Target, a bacterial prohead protease: MNIKQHLLNTLKTDSVLNLTGDKKVHFIHANNPIAPYIEYMVISETGAEYSEGKENYTKYTVQVDIFSLGNYSELENEIKSVLINAGYCRDQAIDLYENKTGLYHKVMRFNISLPY

Starting nanobody, numbered sequentially along its chain: EVQVVESGGGLVQPGGSLRLSCAASGFTPSERIAVMGWYRQAPGNQHERVAIIYLDGEAYYPDSVKGRFTISRDNAKNTGYLQMNSLKSEDTAVYYCATVAQSSSGSFSGYWGQGTQVTVSS

Predicted structure:
């Protein structure tokens, strides 16, 4: 068990995959993807509460990126929906543009805490 | 006041079954229990995670209990369950329920119950 596997399982649903160009979800770095495509990663894990010097909870920050040649609003909304329904909370989101490849790039971060 | 209360522990023979319950209450309406987990601790040992379940019902287990233990949750009642089958003497421990509640803004609160004893002995 770990947060990485749960994040993968949550994203790897028909409602999300059907909105991608390659029907895949890529860990950290996509190899030969077909836009619109998704990358995911665990950005950080930190102790969130302590008792008697021992960690009781761990906070995870996870990130999901969309790369697309055009509009990605439907994919973005579906990713938010499946993660929120699975217990994640939104953190930050940033719109970027990759000049060298001509891809729009959406960065989305989410938080979840787990008992240690 | 938030309360997490375990029940269902007891004495059982090897090969037997028990079902533990975790009743969680006192959270605000803006909070939801994103994660519930069951942990156990035998005397002289560190606690061990034996099951975790996410809001969507996805569950995870260590190899020591996989195939024998099943975690579930009833989101309407804020109650979690641990079905323990094919119990072994090594499963003897105090079992604790742990919860993580999160608000829509990302604030979290976590609570552990006081534990319920499970003893597997002939």
């Amino acid at each position: 068990m770990n947060i990485k596997q749960h994040l993968l399982n949550t994203l790897k649903t028909d409602s999300v995959l059907n909105l991608t160009g390659d029907k895949k979800v890529h860990f950290i770095h996509a190899n030969n993807p077909i836009a619109p495509y998704i990358e995911y990663m665990v950005i950080s894990e930190t102790g969130a509460e302590y008792s008697e010097g021992k960690e009781n909870y761990t906070k995870y920050t996870v990130q999901v990126d969309i790369f697309s040649l055009g509009n990605y609003s439907e994919l973005e909304n579906e990713i938010k929906s499946v993660l929120i329904n699975a217990g994640y909370c939104r953190d930050q989101a940033i719109d970027l543009y990759e000049n060298k490849t001509g891809l729009y790039h959406k960065v989305m971060r989410f938080n979840i805490s787990l008992p240690y | 006041e938030v309360q997490v209360v375990e029940s269902g522990g007891g004495l059982v023979q090897p090969g037997g079954s028990l079902r533990l319950s975790c009743a969680a209450s006192g959270f605000t309406p803006s909070e939801r229990i994103a994660v519930m987990g069951w942990y156990r601790q035998a005397p002289g040992n560190q606690h061990e995670r034996v099951a975790i379940i996410y809001l969507d019902g996805e569950a995870y287990y260590p190899d020591s209990v996989k195939g024998r233990f099943t975690i579930s949750r009833d989101n309407a009642k804020n109650t979690g369950y641990l079905q323990m089958n094919s119990l072994k003497s090594e499963d003897t421990a105090v079992y604790y329920c742990a919860t993580v509640a999160q608000s829509s803004s990302g604030s979290f609160s976590g609570y552990w119950g006081q534990g319920t004893q499970v003893t597997v002995s002939s």

Every structure and binding outcome here is a prediction from a modeled interface, not a measurement.

## Variant 1

Problem: If we make L55->S/Y60->L in the binder's CDR2, do we lose predicted affinity?

Solution: Yes, predicted affinity falls sharply, so the starting design remains the reference, the best so far. Binder L55 rests on target A86 and G87, while Y60 lies against target Q5 and H6 and hydrogen-bonds to N9. The shorter replacements probably give up much of this, though the variant has no reliable pose to inspect.

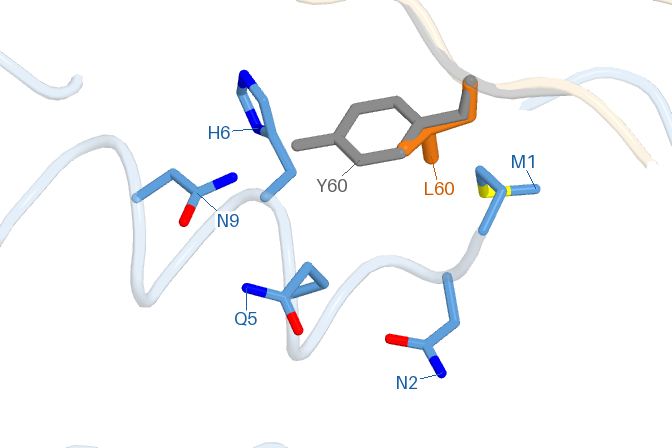
Y60->L overlaid on the reference pose near target Q5, H6 and N9, with the old side chain gray, the new one orange and target residues blue. Dashes in these pictures mark polar contacts in a single prediction; the discussion ignores those that don't recur across predictions.

## Variant 2

Problem: Is the target predicted to be bound less tightly after Q102->Y/F108->W in CDR3?

Solution: No, the modeled binding is tighter. Binder Y102 keeps glutamine's contact with target C89, reaches I112, and hydrogen-bonds to N111 and the S113 backbone. Binder W108 still meets target A48 and S113, adding contact with Y57 and a hydrogen bond to S113. Both side chains pair a broad ring with a hydrogen-bond donor, which may suit these partly polar strands. Both swaps enter the reference.

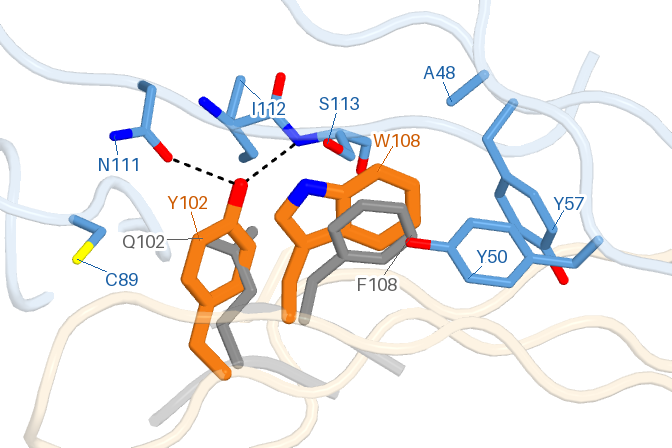
Q102->Y/F108->W beside target A48, Y57, C89, N111, I112 and S113.

## Variant 3

Problem: Could R32->I/G110->F give the binder a tighter predicted hold?

Solution: No, a far looser hold is predicted. In CDR1, R32 hydrogen-bonds to the backbone of target I84 and Y88, which an isoleucine side chain cannot do. In CDR3, G110 only grazes target Y57, and a ring might crowd that spot or distort the loop.

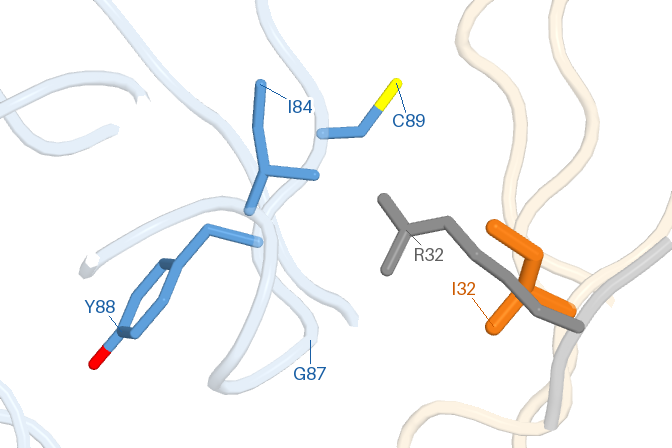
R32->I overlaid on the reference pose near target I84 and Y88.

## Variant 4

Problem: If we make Y54->K/Y102->L, do we lose modeled affinity?

Solution: Yes, it drops steeply in the model. Y54 in CDR2 bridges the target's helix residue H6 and strand residues I112 and L114, a largely nonpolar patch that probably suits a ring better than a charge. Leucine at binder position 102 also lacks tyrosine's hydrogen-bonding hydroxyl.

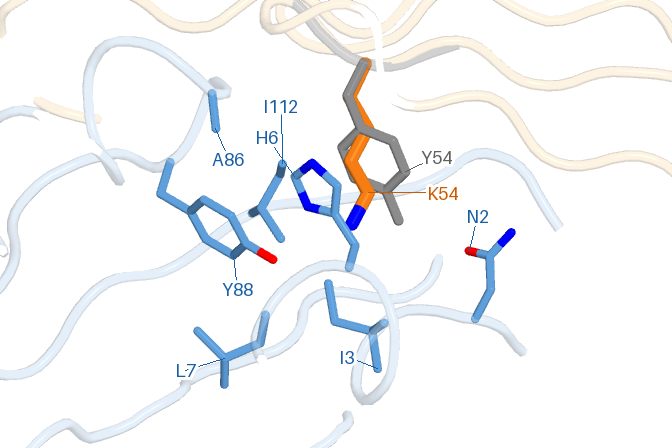
Y54->K placed on the reference pose among target I3, H6 and I112.

## Variant 5

Problem: Should we expect the target to be bound less tightly after A34->G/Y111->F?

Solution: Yes, much weaker binding is expected. Glycine removes the methyl group of CDR1's A34, which sits against target G87, and may loosen the loop. Binder Y111 bonds to target Y57 through its backbone, which phenylalanine retains, so the contacts do not readily explain so large a loss.

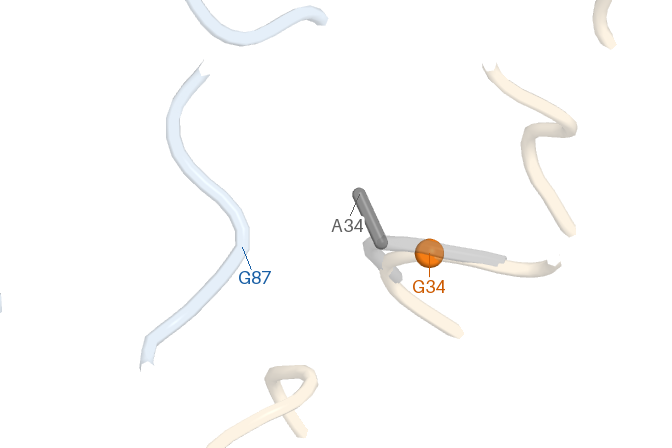
A34->G superimposed on the reference pose beside target G87.

## Variant 6

Problem: Could A34->V/Y102->R tighten the binder's modeled hold?

Solution: No, the predicted hold stays similar, and neither swap is kept. Binder V34 still touches target G87. Binder R102 retains target C89 and the bond to N111, but gives up I112 and the S113 bond. Elsewhere, the backbone of binder T99 gains a bond to target Y57, while binder R32 loses its bonds to target I84 and Y88. These changes may offset one another.

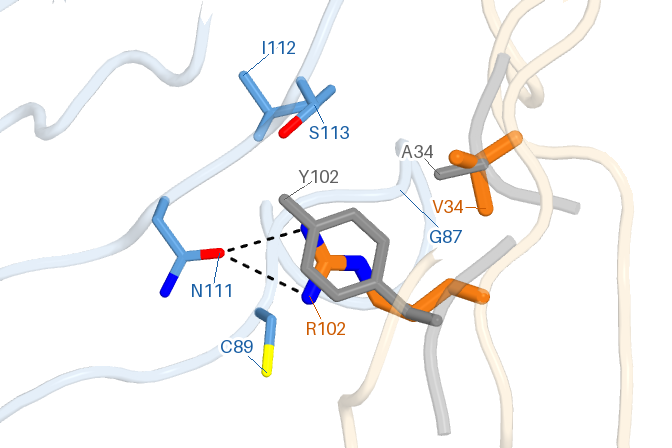
A34->V/Y102->R with target G87, C89, N111, I112 and S113.

## Variant 7

Problem: Does making V35->L/Y54->R cost predicted affinity?

Solution: Yes, the predicted loss is large. V35 in CDR1 and Y54 in CDR2 share the hydrophobic surface of target I112 and L114. Leucine may be too long for valine's place, and arginine would bring a charge to that surface. No dependable pose emerges to distinguish these possibilities.

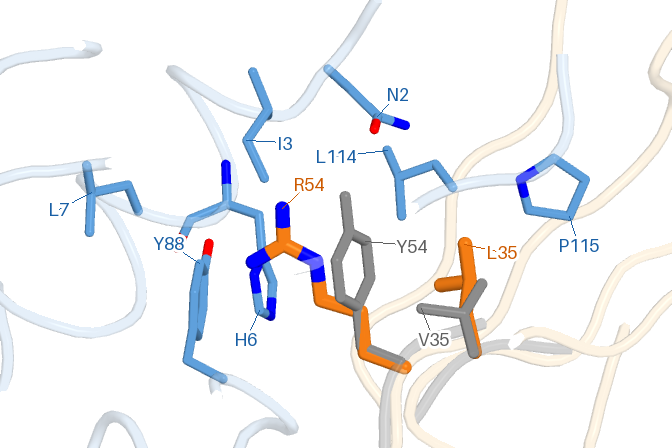
V35->L/Y54->R overlaid on the reference pose near target H6, L114 and P115.

## Variant 8

Problem: Will the target be bound less tightly in the model after A34->Y/Y102->F?

Solution: Yes, modeled binding is far weaker. Binder A34 lies close to target G87, where valine is tolerated but a tyrosine may not fit. Phenylalanine at binder position 102 keeps the ring but loses the hydroxyl, presumably along with the bonds to target N111 and S113.

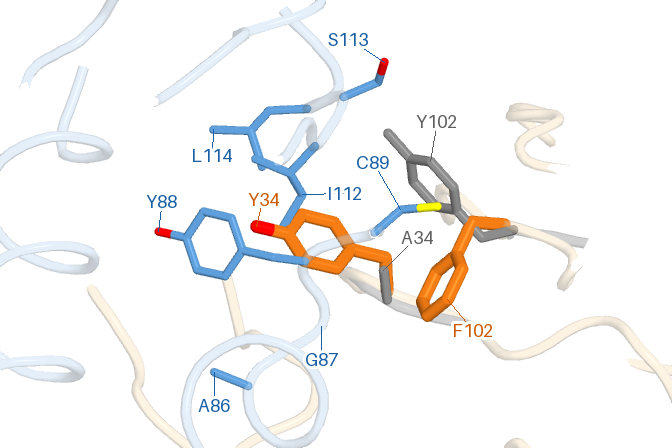
A34->Y/Y102->F placed on the reference pose near target G87, C89 and S113.

## Variant 9

Problem: Could A98->M/V100->I in CDR3 give a tighter computed hold?

Solution: No, the computed hold is much looser. Binder A98 meets target P115, and binder V100 nestles among target Y57, S113, L114 and P115. Both swaps stay hydrophobic while adding bulk, which suggests there is little spare room here.

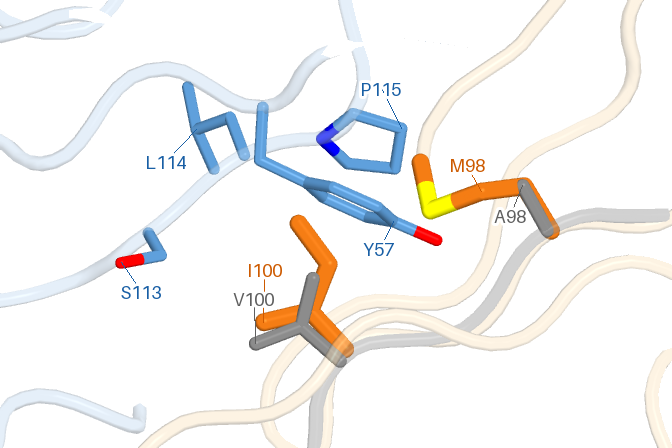
A98->M/V100->I overlaid on the reference pose with target Y57, S113, L114 and P115.

## Variant 10

Problem: If we make Y60->L/A98->V, do we lose predicted affinity?

Solution: Yes, predicted affinity falls a long way. Binder Y60 covers N2, Q5 and H6 on the target helix and bonds to N9, whereas leucine offers neither a flat face nor a hydroxyl. Branching at binder position 98 could also crowd target P115.

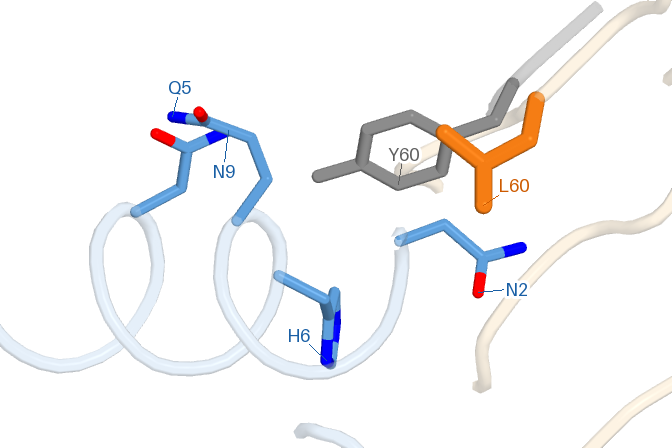
Y60->L beside target N2, Q5, H6 and N9.

## Variant 11

Problem: Is the target expected to be bound less tightly after R32->I/Y54->N?

Solution: Yes, far less tightly, by prediction. Isoleucine cannot reproduce binder R32's bonds to the target backbone. Asparagine is probably too short and polar to replace binder Y54 against target H6, I112 and L114. Either loss might be enough.

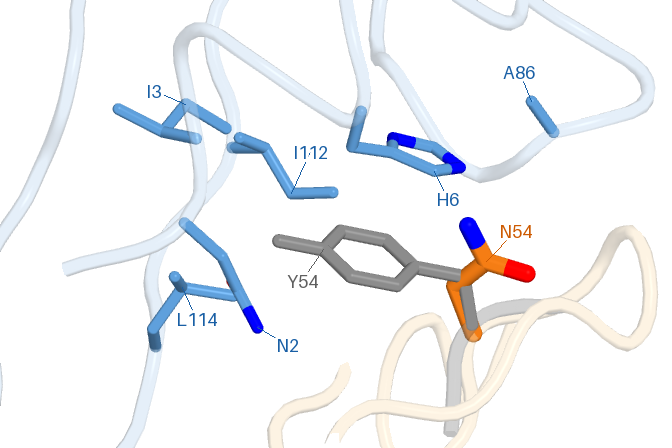
Y54->N superimposed on the reference pose near target H6, I112 and L114.

## Variant 12

Problem: Could D56->E/Y60->K in CDR2 strengthen the predicted hold?

Solution: No, the predicted hold weakens greatly. Binder D56 hydrogen-bonds to target H6 and touches A86. Glutamate keeps the charge, but its extra length may misalign that bond, while lysine removes the binder ring that lies along the same target helix.

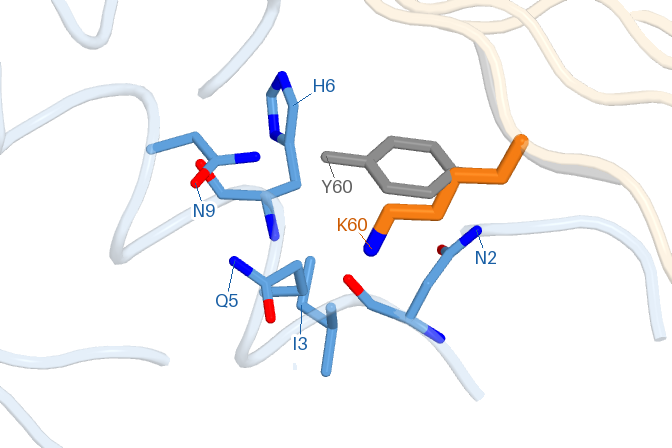
Y60->K placed on the reference pose near target N2, Q5, H6 and N9.

## Variant 13

Problem: If we make V100->T/Y102->K in CDR3, do we lose modeled affinity?

Solution: No, we gain predicted affinity. Threonine is about valine's size, and binder T100 stays against target S113, L114 and P115, losing Y57 but adding a hydrogen bond to the S113 backbone. Binder K102 keeps target C89 and the N111 bond while releasing I112 and S113. Threonine may thus take over tyrosine's job of bonding to the target backbone, although neither swap is tested alone. Both join the reference.

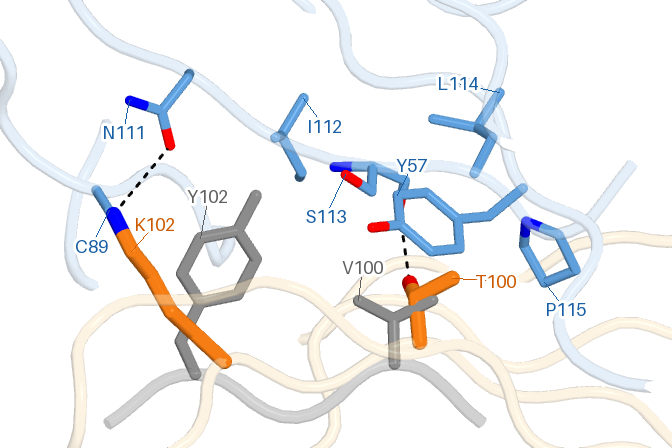
V100->T/Y102->K among target C89, N111, S113, L114 and P115.

## Variant 14

Problem: Will modeled binding be less tight after Y54->L/L55->S?

Solution: Yes, it is predicted to be far weaker than the new reference's. There, binder Y54 spans target I3, H6, I112 and L114, and binder L55 covers target A86 and G87. Leucine remains hydrophobic but may lack the ring's reach, and serine offers little nonpolar surface.

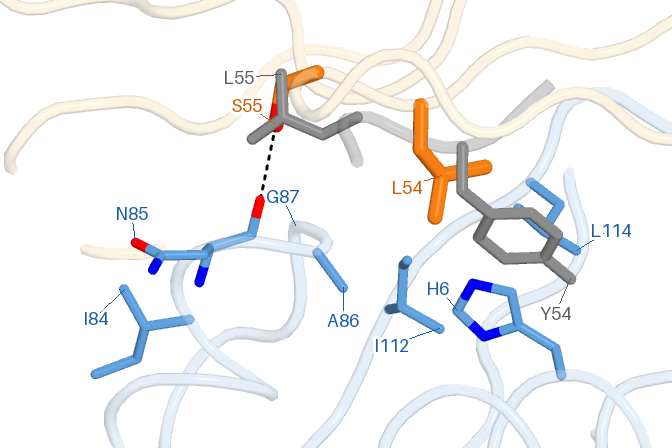
Y54->L/L55->S with target H6, A86, G87, I112 and L114.

## Variant 15

Problem: Could D56->S/S109->G give the binder a tighter expected hold?

Solution: No, a much looser one is expected. Serine lacks binder D56's charge and may not reach target H6. S109 in CDR3 only brushes target Y57, so any harm from glycine would more likely come through loop flexibility.

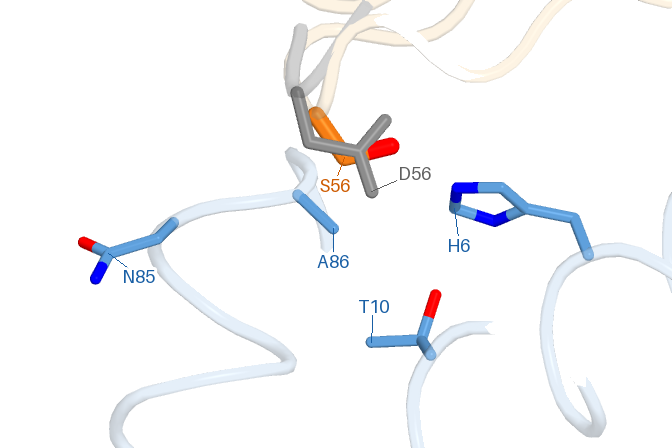
D56->S overlaid on the reference pose near target H6 and A86.

## Variant 16

Problem: If we make D56->K/Y60->F, does computed affinity fall?

Solution: Yes, computed affinity falls heavily. Lysine reverses the binder's charge beside target H6. Phenylalanine preserves the ring but lacks the hydroxyl for bonding to target N9, so polar links to this helix probably suffer at both positions.

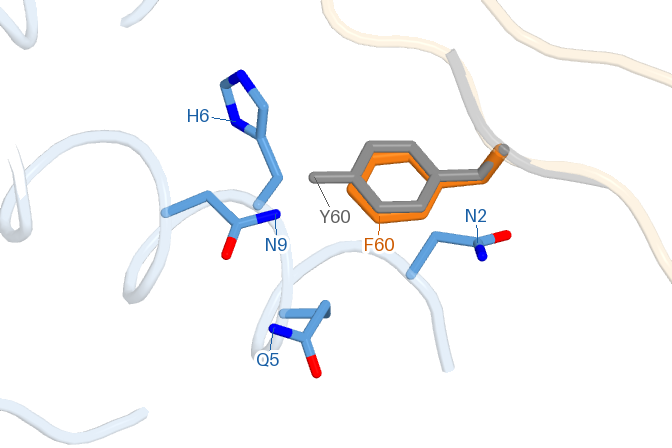
Y60->F superimposed on the reference pose near target Q5, H6 and N9.

## Variant 17

Problem: Is the target predicted to be held less tightly after T99->F/T100->I?

Solution: Yes, the model has it held far less tightly. Isoleucine adds bulk and removes the hydroxyl that binder T100 offers the backbone of target S113. Binder T99 hardly meets target P115, so phenylalanine there may act by reshaping CDR3.

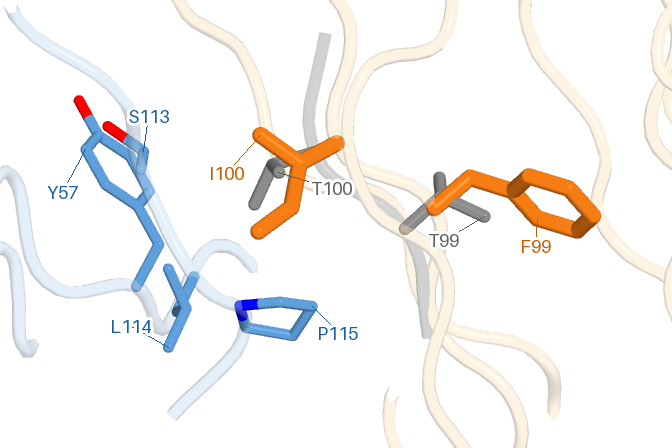
T99->F/T100->I placed on the reference pose near target Y57, S113 and P115.

## Variant 18

Problem: Could V35->Y/D56->L give a tighter modeled hold?

Solution: No, the modeled hold is far looser. Binder V35 already fits against target I112, L114 and P115, where tyrosine may be too large. Leucine resembles binder D56 in shape, but its side chain cannot hydrogen-bond to target H6.

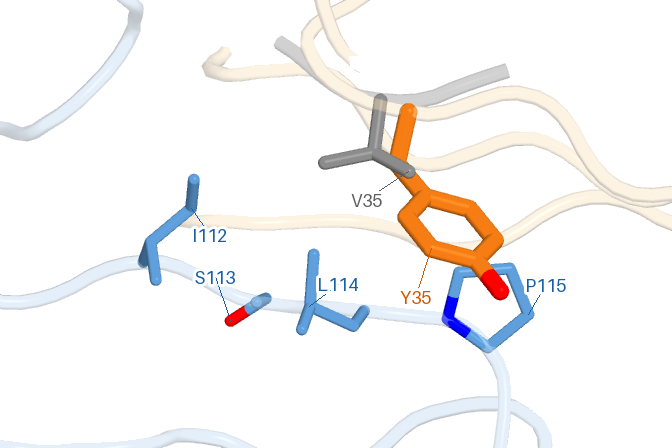
V35->Y beside target I112, L114 and P115.

## Variant 19

Problem: If we make Y54->N/T99->I, do we lose predicted affinity?

Solution: Yes, predicted affinity drops sharply and the reference stands. Binder T99 has little direct contact to lose, so removing the Y54 ring from target I3, H6, I112 and L114 is the likelier cause, though an effect on CDR3 shape remains possible.

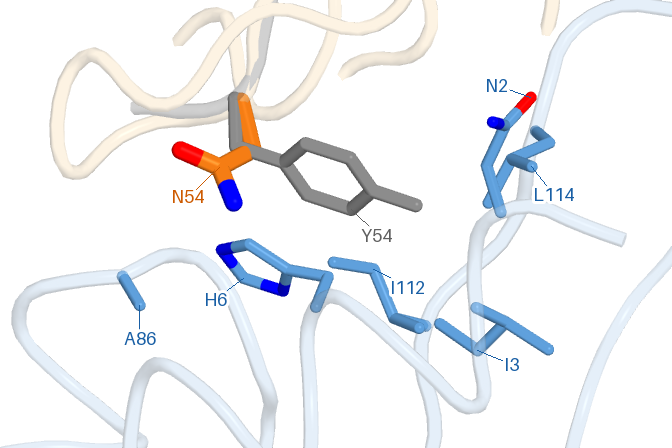
Y54->N overlaid on the reference pose among target I3, H6, I112 and L114.

## What does this target want from a binder?

The best design is variant 13, which carries V100->T/Q102->K/F108->W relative to the start. It is predicted to bind far better than the starting nanobody, and its interface is modeled with confidence.

Final sequence: EVQVVESGGGLVQPGGSLRLSCAASGFTPSERIAVMGWYRQAPGNQHERVAIIYLDGEAYYPDSVKGRFTISRDNAKNTGYLQMNSLKSEDTAVYYCATTAKSSSGSWSGYWGQGTQVTVSS

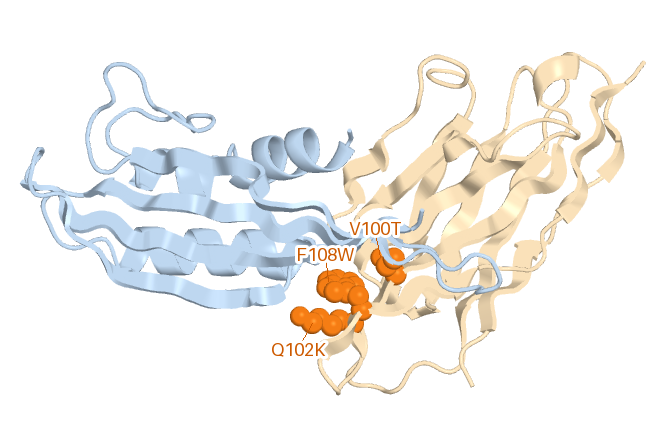
The whole final complex, with the target pale blue, the binder pale orange and side chains that differ from the start as orange spheres.

The predictions favor a CDR3 that combines packing with hydrogen bonds along target N111 to P115. That means a compact threonine at binder position 100, a donor at 102 that reaches target N111 (lysine, tyrosine or arginine), and tryptophan at 108. In the final model, that tryptophan contacts target Y57, K59, C89, I112 and S113 and bonds to N111.

Elsewhere they favor keeping the binder's starting residues: aromatic Y54 and Y60 and short, acidic D56 around target H6; nonpolar A34 and L55 at target G87; small V35 and A98 near target P115; and R32 bonding to the backbone of target I84. Binder framework residues Y39, H47, R49 and W112 surround target P115 and Y116, but are untested.

The predictions disfavor stripping rings or hydrogen-bonding groups from CDR2, placing a positive charge at binder position 54, and adding bulk at 35, 98 or 100 or a large ring at 34. Because the swaps come in pairs, and the much weaker variants lack trustworthy poses, each of these single-position preferences remains an inference.